Researcher: The target is a response regulatory domain-containing protein from Alphaproteobacteria, possibly just one domain of it. The site spans two helical stretches and nearby loops, and the binder is an antibody Fv.

Target sequence: MSAPSRRPLVLLLAGDELTRRISTSCLEAFDYEVVSARTAEEAERLLLSLHATRRVDVVITDADVRDAVDGLSLASVARCLDPTVSVIYTARLPYRIPENKKVSGAPCLRTPYHGHQLVGLIGGLRLPAAGNRAA

Starting Fv: VH: QVQLQESGPGLVKPSETLSLTCTVSGFLDRYYSYHWVRQAPGKGLEWLGVITYYGTGLYNTPFTSRLTISVDTSKNQFSLKLSSVTAADTAVYYCARAFGRVLDHWGQGTLVTVSS VL: EIVLTQSPDFQSVTPKEKVTITCRASQSVSSYLHWYQQKPDQSPKLLIKHASTLQSGIPSRFSGSGSGTDFTLTINSLEAEDAATYYCQQGYYDLLTFGQGTKLEIK

Predicted complex (target, then binder):
Amino acid sequence: MSAPSRRPLVLLLAGDELTRRISTSCLEAFDYEVVSARTAEEAERLLLSLHATRRVDVVITDADVRDAVDGLSLASVARCLDPTVSVIYTARLPYRIPENKKVSGAPCLRTPYHGHQLVGLIGGLRLPAAGNRAA
Amino acid sequence: QVQLQESGPGLVKPSETLSLTCTVSGFLDRYYSYHWVRQAPGKGLEWLGVITYYGTGLYNTPFTSRLTISVDTSKNQFSLKLSSVTAADTAVYYCARAFGRVLDHWGQGTLVTVSS
Amino acid sequence: EIVLTQSPDFQSVTPKEKVTITCRASQSVSSYLHWYQQKPDQSPKLLIKHASTLQSGIPSRFSGSGSGTDFTLTINSLEAEDAATYYCQQGYYDLLTFGQGTKLEIK
């Protein structure tokens, strides 16, 4: 009845090193496996490589990272690859993210944030996907 | 649109290495993954493994010691090598492309017979 | 290892009838269940992705439903060209797996 016991995989894009380290440590403490990137290009490469071999369960994307590939486009690619992937945006100014550029059902978390807020958001997003199927 | 074509020898001797190449029309796309699937005569489909544009791959458990999948982005090709073959490896071998782990395009397949 | 079990293994059917094929997963695969058609001497062709999404170019008589462990492929009004073997495939776990296949023949 239950899904196979593997740690959910989180792809974390965070430009700020301290945020990336603290978020990774907090997520790992709550039994998530974390793969992180500093740039959106690196994150997209990781997403595309990982997706071929295993599912990415959560994408946390820093909307303030703006390269040739940006944090908003990373979320879009993730949802095209997996329509049910959980997405969380992080940003200094979440209200500035155009609503039409956000994937559906993806909350925004204002930076700086505490790691427990991130864990709490992930738990809320995954409840219907994991709980309903397992039950 | 995209077309995939398998090529390689159709007859391989026991204990030798089966080697196949898949050529992808246009280019190897970073957003897709590239797979090998085989089908023994009269049997079902068996997934062998996957490789990405970046060279990341995964092999099905029974094949981890014998299988190598590689990619050559400059030639728009990916390949399969299966060592120490036996008659049980006789099958039609398909290459395929996947988006989101959905195999949306398949080659025509090539029969490889393992026989003395 | 995740096992996908299809039912029936074989079915002989009359044109214009409704045909139902099932796929049961040994563990939940959520909605990551896909259906393929393989006509004799041809390569497989994608029909349905993510349990219920019809692939572009596939006739609307094909439909899919289900989630978790129980999935169904339906052909609402069977045509002679639908004689083929049908496979389900899961993409939820790291290793992809296929069901054993269901062969449909036309009476």
């Amino acid at each position: 009845m239950s899904a196979p016991s593997r740690r959910p995989l989180v792809l974390l894009l965070a430009g700020d090193e301290l945020t990336r380290r603290i978020s990774t440590s907090c997520l790992e403490a709550f039994d998530y496996e974390v793969v992180s990137a500093r740039t959106a290009e690196e994150a997209e490469r990781l997403l595309l490589s990982l997706h071929a071999t295993r599912r990415v369960d959560v994408v946390i994307t820093d909307a303030d990272v703006r390269d040739a590939v940006d944090g908003l486009s990373l979320a879009s690619v993730a949802r095209c690859l997996d329509p049910t992937v959980s997405v969380i945006y992080t940003a200094r100014l979440p209200y500035r993210i155009p609503e039409n550029k956000k994937v559906s059902g993806a909350p925004c978390l204002r930076t700086p944030y505490h790691g427990h807020q991130l864990v709490g958001l992930i738990g809320g997003l995954r409840l219907p996907a994991a709980g309903n199927r397992a039950a | 649109q995209v077309q995939l074509q398998e090529s390689g020898p159709g007859l391989v001797k026991p204990s030798e290495t089966l080697s196949l190449t898949c050529t992808v029309s246009g280019f190897l796309d970073r957003y897709y993954s590239y797979h090998w699937v085989r089908q023994a005569p009269g049997k079902g489909l068996e997934w062998l493994g996957v490789i990405t544009y970046y060279g990341t791959g995964l092999y099905n458990t029974p094949f981890t010691s014998r299988l190598t999948i590689s990619v050559d982005t400059s030639k728009n090709q990916f390949s399969l090598k299966l060592s120490s073959v036996t008659a049980a490896d006789t099958a039609v071998y398909y290459c395929a492309r996947a988006f989101g782990r959905v195999l949306d395009h398949w080659g025509q397949g090539t029969l490889v017979t393992v026989s003395s | 290892e995740i096992v996908l079990t299809q039912s029936p293994d074989f079915q002989s059917v009359t044109p214009k009838e409704k045909v139902t094929i099932t796929c049961r997963a040994s563990q939940s695969v959520s909605s990551y269940l896909h259906w393929y058609q393989q006509k004799p001497d041809q390569s497989p062709k994608l029909l349905i992705k993510h349990a219920s999404t019809l692939q572009s170019g596939i006739p609307s008589r094909f439909s899919g439903s289900g989630s978790g462990t129980d999935f169904t492929l339906t052909i609402n009004s069977l045509e002679a060209e639908d004689a083929a073997t049908y496979y389900c495939q899961q993409g939820y776990y790291d290793l992809l797996t296929f069901g054993q296949g269901t062969k449909l023949e036309i009476k």

How do they meet?

Modeller: Every structure here is computed, so each effect on binding is a prediction, not a measurement. Numbering is sequential along each chain, with H: for heavy, L: for light and no prefix for the target. The heavy chain covers the stretch from Glu44 to Thr53, plus Val77, Cys80 and Leu81. The light chain meets the loops at Arg54, Arg55 and Asp82 to Thr84.

Researcher: What does H:Tyr54Phe/L:Ser28Gly/L:Gly91Ala do?

Modeller: It is computed to be favorable and becomes the parent sequence, the basis for further variants. Without its hydroxyl, the H:54 ring still lies against Arg45 and Leu48. L:28 has no steady target contact either way, and L:91 gives up a faint one with Arg55. H:Arg101 trades hydrogen bonds to the His51 and Ala52 backbone for packing against Ala52, while H:Thr56 eases off Ser49. These contacts do not explain the gain, and no single change can take the credit.

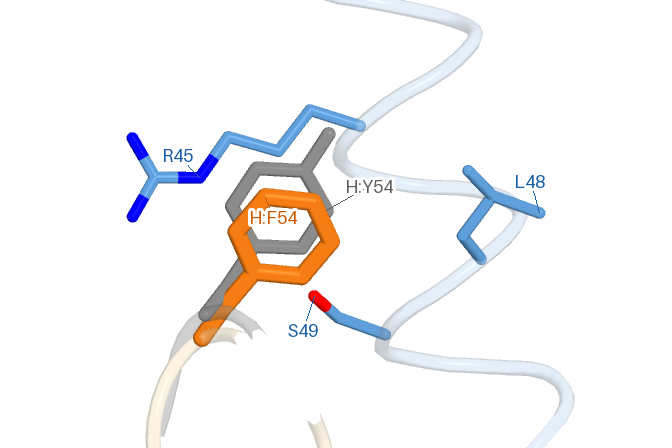
H:Tyr54Phe beside Arg45, Leu48 and Ser49, with the old side chain gray, the new one orange and target residues blue. These views use one predicted model apiece and draw its polar contacts as dashes; only those that persist from model to model count as bonds in the text.

Researcher: How about H:Phe54Arg/L:Tyr32Leu/L:Asp94Ser?

Modeller: That is computed to be strongly unfavorable, with no reliable binding pose. In the parent sequence, L:Tyr32 rests against Arg55 and hydrogen-bonds to Asp82 and Thr84, bonds a leucine side chain cannot make. The variant also puts a positive charge near Arg45 and removes a negative one beside Arg54. Any of these could contribute.

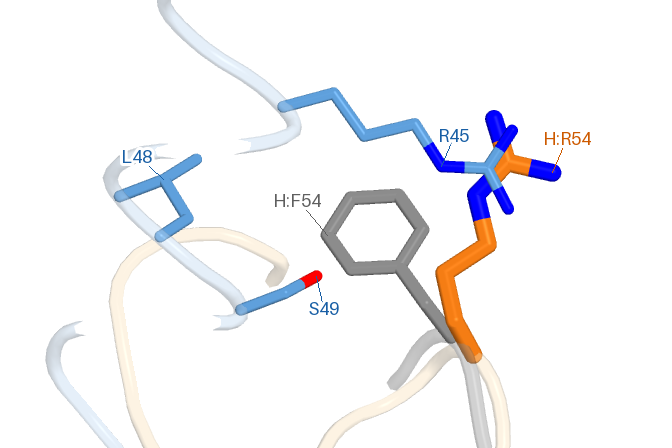
H:Phe54Arg overlaid on the parent pose, with Arg45, Leu48 and Ser49.

Researcher: And H:Thr56Tyr/H:Leu58Gln/H:Gly100Ser?

Modeller: This variant is computed to be very unfavorable, and its placement is uncertain. Beforehand, H:Leu58 leans on Thr53, H:Thr56 grazes Ser49 and Thr53, and H:Gly100 skims His51 and Leu81. Added bulk or a more polar H:58 might spoil that fit.

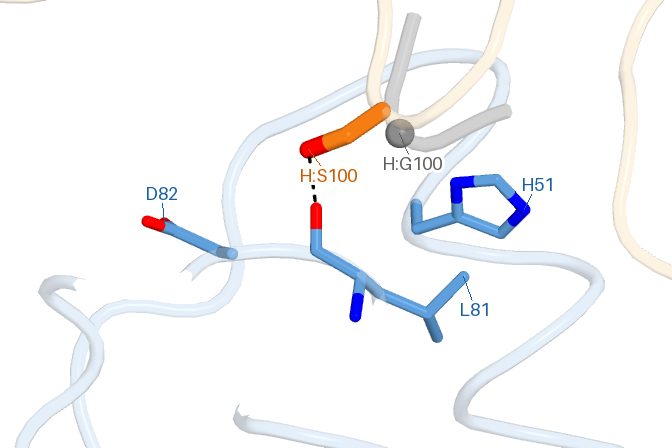
H:Gly100Ser with His51, Leu81 and Asp82.

Researcher: What happens with H:Gly57Thr?

Modeller: It is computed to be neutral and is not kept. A marginal contact with Thr53 disappears, while neighboring H:Thr56 gains a hydrogen bond to Ser49. There seems to be room for threonine, without net benefit.

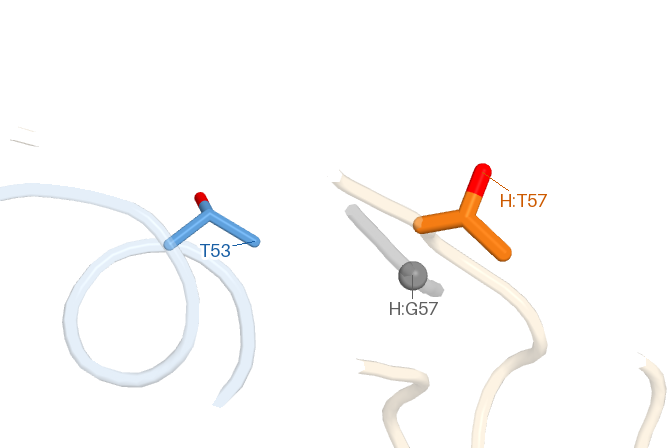
H:Gly57Thr near Thr53.

Researcher: And L:Asp94Gln?

Modeller: The computed effect is strongly unfavorable. Aspartate sits against Arg54, whereas glutamine leaves the Fv without a dependable pose. Glutamine is polar but longer and uncharged, suggesting that a short acidic side chain suits this arginine-rich loop.

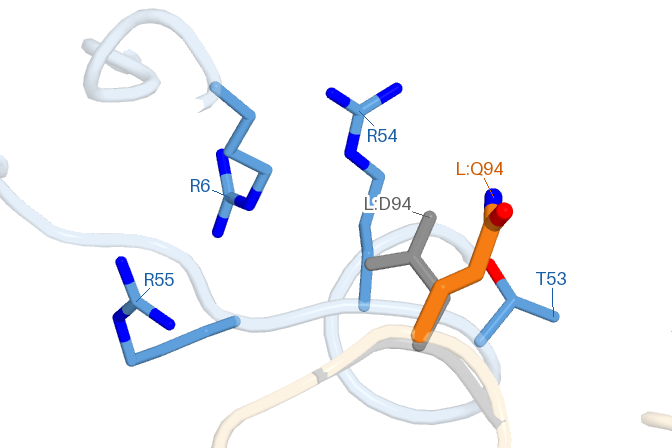
L:Asp94Gln overlaid on the parent pose, with Arg6, Thr53, Arg54 and Arg55.

Researcher: What about H:Tyr31Arg/H:Phe99Tyr/H:Arg101Pro?

Modeller: Together they are computed to be highly unfavorable, and no trustworthy pose emerges. In the parent sequence, H:Tyr31 hydrogen-bonds to Glu44 and covers Leu48 and Val77, H:Phe99 meets Cys80 and Leu81, and H:Arg101 lies along His51, Ala52 and Arg54. Extra polarity may suit the nonpolar patches poorly, and proline may distort CDR-H3, but the effects cannot be separated.

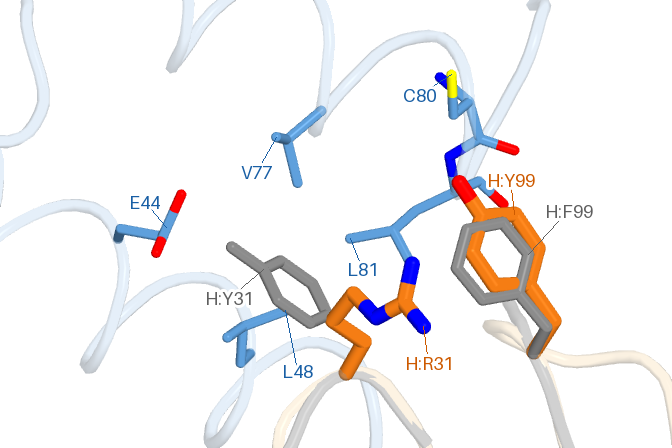
H:Tyr31Arg/H:Phe99Tyr overlaid on the parent pose, with Glu44, Leu48, Val77, Cys80 and Leu81.

Researcher: How does H:Arg101Lys fare?

Modeller: It is computed to be strongly unfavorable. Lysine keeps none of arginine's steady contacts with His51, Ala52 and Arg54, the pose shifts, and H:Ser33 leaves Ala52. Positive charge alone is apparently insufficient; arginine's reach and flat guanidinium group may fit better.

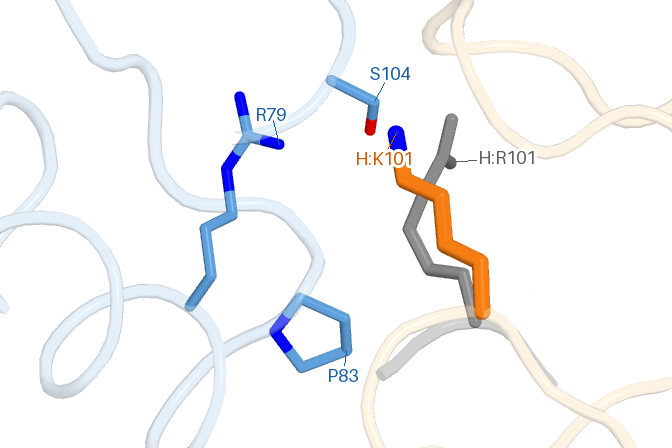
H:Arg101Lys with Arg79, Pro83 and Ser104, the parent binder overlaid on the variant's pose.

Researcher: And H:Val50Ile/H:Phe54Tyr/H:Arg101Lys?

Modeller: This combination is computed to be unfavorable. Isoleucine settles against Ala52, which valine only brushes, and H:Tyr54 retains the contacts with Arg45 and Leu48. Here lysine touches Ala52 and hydrogen-bonds to the backbone of His51 and Arg54. H:Thr56 regains Ser49, but H:Ser33 loses Ala52 and L:Tyr92 loses its backbone hydrogen bond to Arg55. The accompanying changes seem to soften the cost of lysine without erasing it.

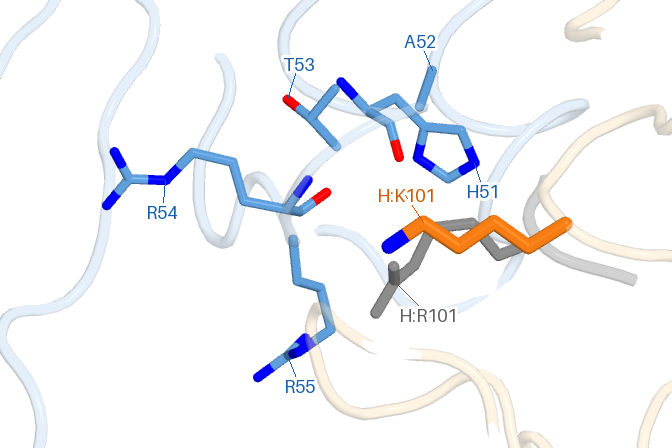
H:Arg101Lys with the target stretch from His51 to Arg55.

Researcher: What comes of H:Leu58Gln/H:Phe99Tyr/L:Asp94Phe?

Modeller: The result is computed to be very unfavorable, with no credible pose. The original side chains meet Thr53, the Cys80 and Leu81 patch, and Arg54, respectively. Losing aspartate could suffice, given L:Asp94Gln, though the heavy-chain changes may also matter.

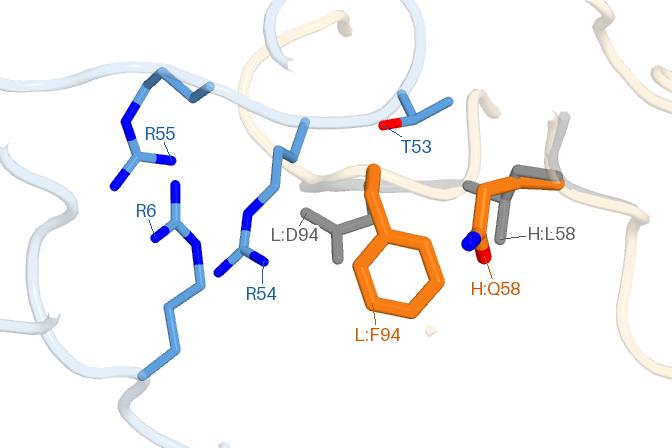
L:Asp94Phe/H:Leu58Gln overlaid on the parent pose, with Arg6, Thr53, Arg54 and Arg55.

Researcher: What about L:Asp94Ile alone?

Modeller: It is computed to be strongly unfavorable, and the Fv cannot be placed reliably. Isoleucine offers Arg54 neither aspartate's charge nor its oxygens, so nonpolar bulk appears to be no substitute.

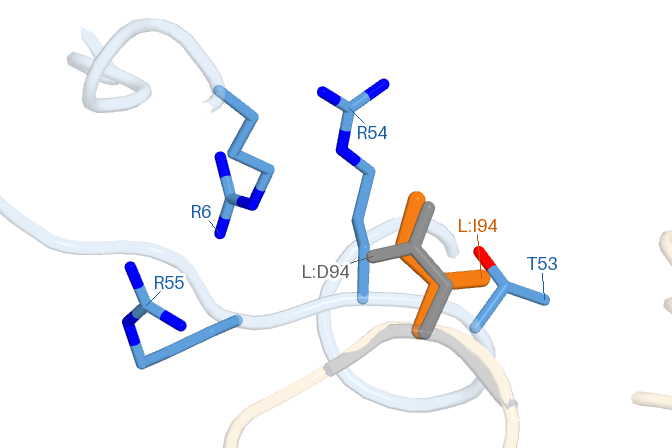
L:Asp94Ile overlaid on the parent pose, with Arg6, Thr53, Arg54 and Arg55.

Researcher: And L:Leu95Asp?

Modeller: This change is computed to be favorable and joins the parent sequence. Neither residue touches the target steadily, so direct contacts do not explain it. One possibility is that another negative charge in CDR-L3 complements Arg54 and Arg55 from a distance; another is a subtle adjustment of the loop.

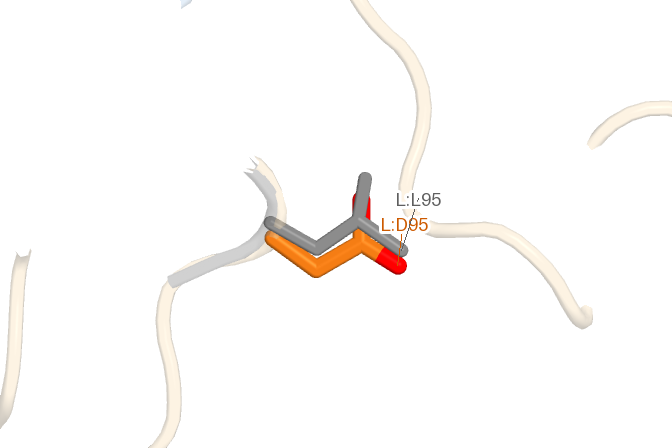
L:Leu95Asp, with no target residue near enough to draw.

Researcher: What does H:Arg30Tyr do?

Modeller: Against the new parent sequence, it is computed to be unfavorable. Arginine forms a salt bridge with Glu44, while tyrosine rests against Leu48 instead. The added nonpolar contact apparently does not repay the lost charge pair.

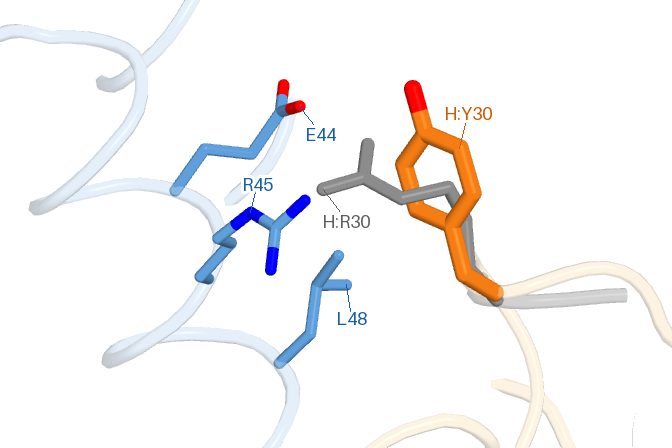
H:Arg30Tyr with Glu44, Arg45 and Leu48.

Researcher: How about H:Phe99Leu?

Modeller: The computed effect is about neutral, so phenylalanine stays. Leucine keeps the contact with Leu81 but not Cys80, and H:Arg101 loses its packing against His51. A smaller hydrophobic side chain seems adequate for this patch.

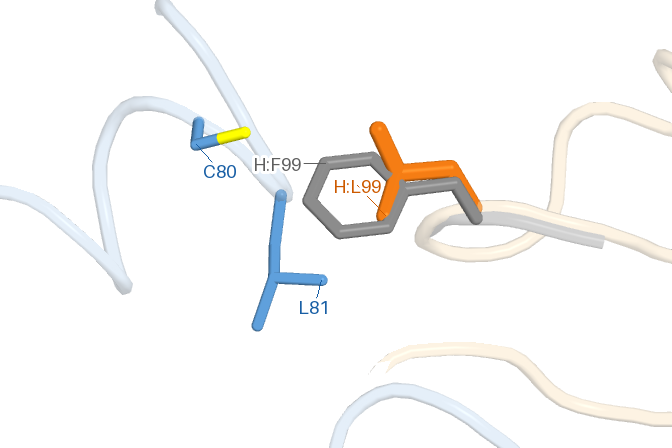
H:Phe99Leu beside Cys80 and Leu81.

Researcher: And H:Leu58Asn/H:Gly100Ala/L:Asp94Leu?

Modeller: That variant is computed to be highly unfavorable and lacks a convincing pose. It shortens the side chain against Thr53, adds a methyl where glycine grazes Leu81, and removes the acid beside Arg54. The acid's loss is a likely contributor, although it is not isolated here.

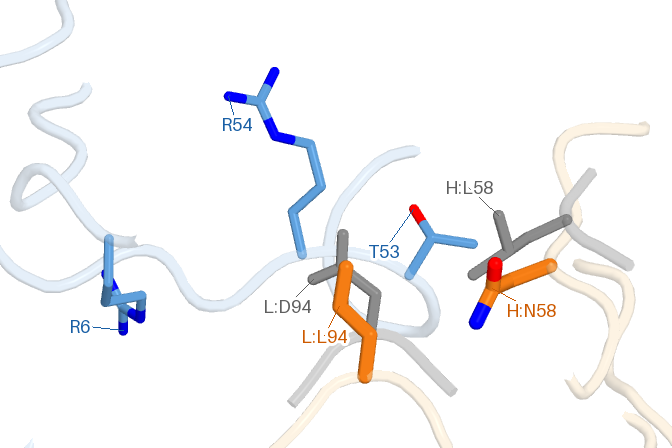
L:Asp94Leu/H:Leu58Asn with Arg6, Thr53 and Arg54.

Researcher: What happens with H:Phe54His/H:Gly100Lys/L:His50Gly?

Modeller: It is computed to be strongly unfavorable, leaving the pose unresolved. The ring facing Arg45 and Leu48 becomes more polar, a long charged chain replaces glycine near Leu81, and the histidine lying against Pro83 disappears. Each is a plausible cost.

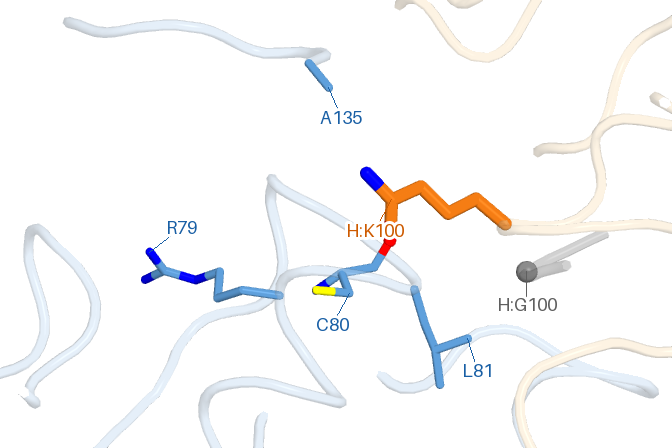
H:Gly100Lys with Arg79, Cys80, Leu81 and Ala135.

Researcher: And L:Gly28Ser?

Modeller: Restoring serine is computed to be very unfavorable, with no dependable pose. Glycine has no steady target contact, so the contacts offer no explanation. It may permit a CDR-L1 backbone shape that matters in this parent sequence, since the starting Fv does adopt a pose with serine.

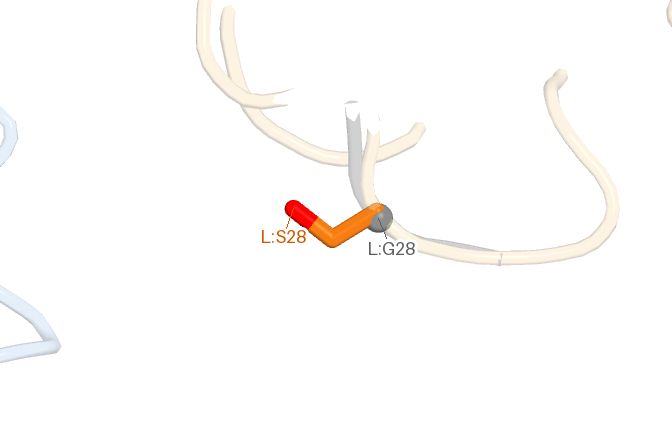
L:Gly28Ser overlaid on the parent pose, with no target residue near enough to draw.

Researcher: Which design comes out best overall?

Modeller: The one carrying H:Tyr54Phe/L:Ser28Gly/L:Gly91Ala/L:Leu95Asp. It is computed to be far more favorable than the start, with a confidently predicted interface.

Its sequence: VH: QVQLQESGPGLVKPSETLSLTCTVSGFLDRYYSYHWVRQAPGKGLEWLGVITYFGTGLYNTPFTSRLTISVDTSKNQFSLKLSSVTAADTAVYYCARAFGRVLDHWGQGTLVTVSS VL: EIVLTQSPDFQSVTPKEKVTITCRASQGVSSYLHWYQQKPDQSPKLLIKHASTLQSGIPSRFSGSGSGTDFTLTINSLEAEDAATYYCQQAYYDDLTFGQGTKLEIK

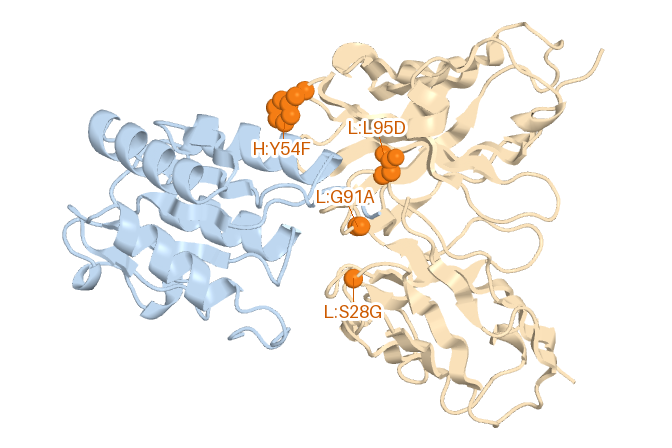
The whole final complex, with the target pale blue, the binder pale orange and side chains that differ from the start as orange spheres.

Researcher: What does this target want from a binder?

Modeller: The predictions most clearly favor a short acid at L:94 beside Arg54, arginine at H:101 along His51 to Arg54, and arginine at H:30 paired with Glu44. Away from direct contact, they favor glycine at L:28 and aspartate at L:95. At H:99, either phenylalanine or leucine serves against Leu81.

The modeled interface also rests on rings at H:31 and H:54 around Leu48, H:Leu58 against Thr53, L:Tyr32 bonding to Asp82 and Thr84, and L:His50 against Pro83, though these change only in combinations. L:Tyr92 meets Arg55 but is never varied.

The predictions argue against uncharged replacements at L:94, lysine or proline at H:101, and trading the Glu44 salt bridge for an aromatic contact. More tentatively, they favor keeping H:54 and H:58 nonpolar and leaving H:100 as glycine.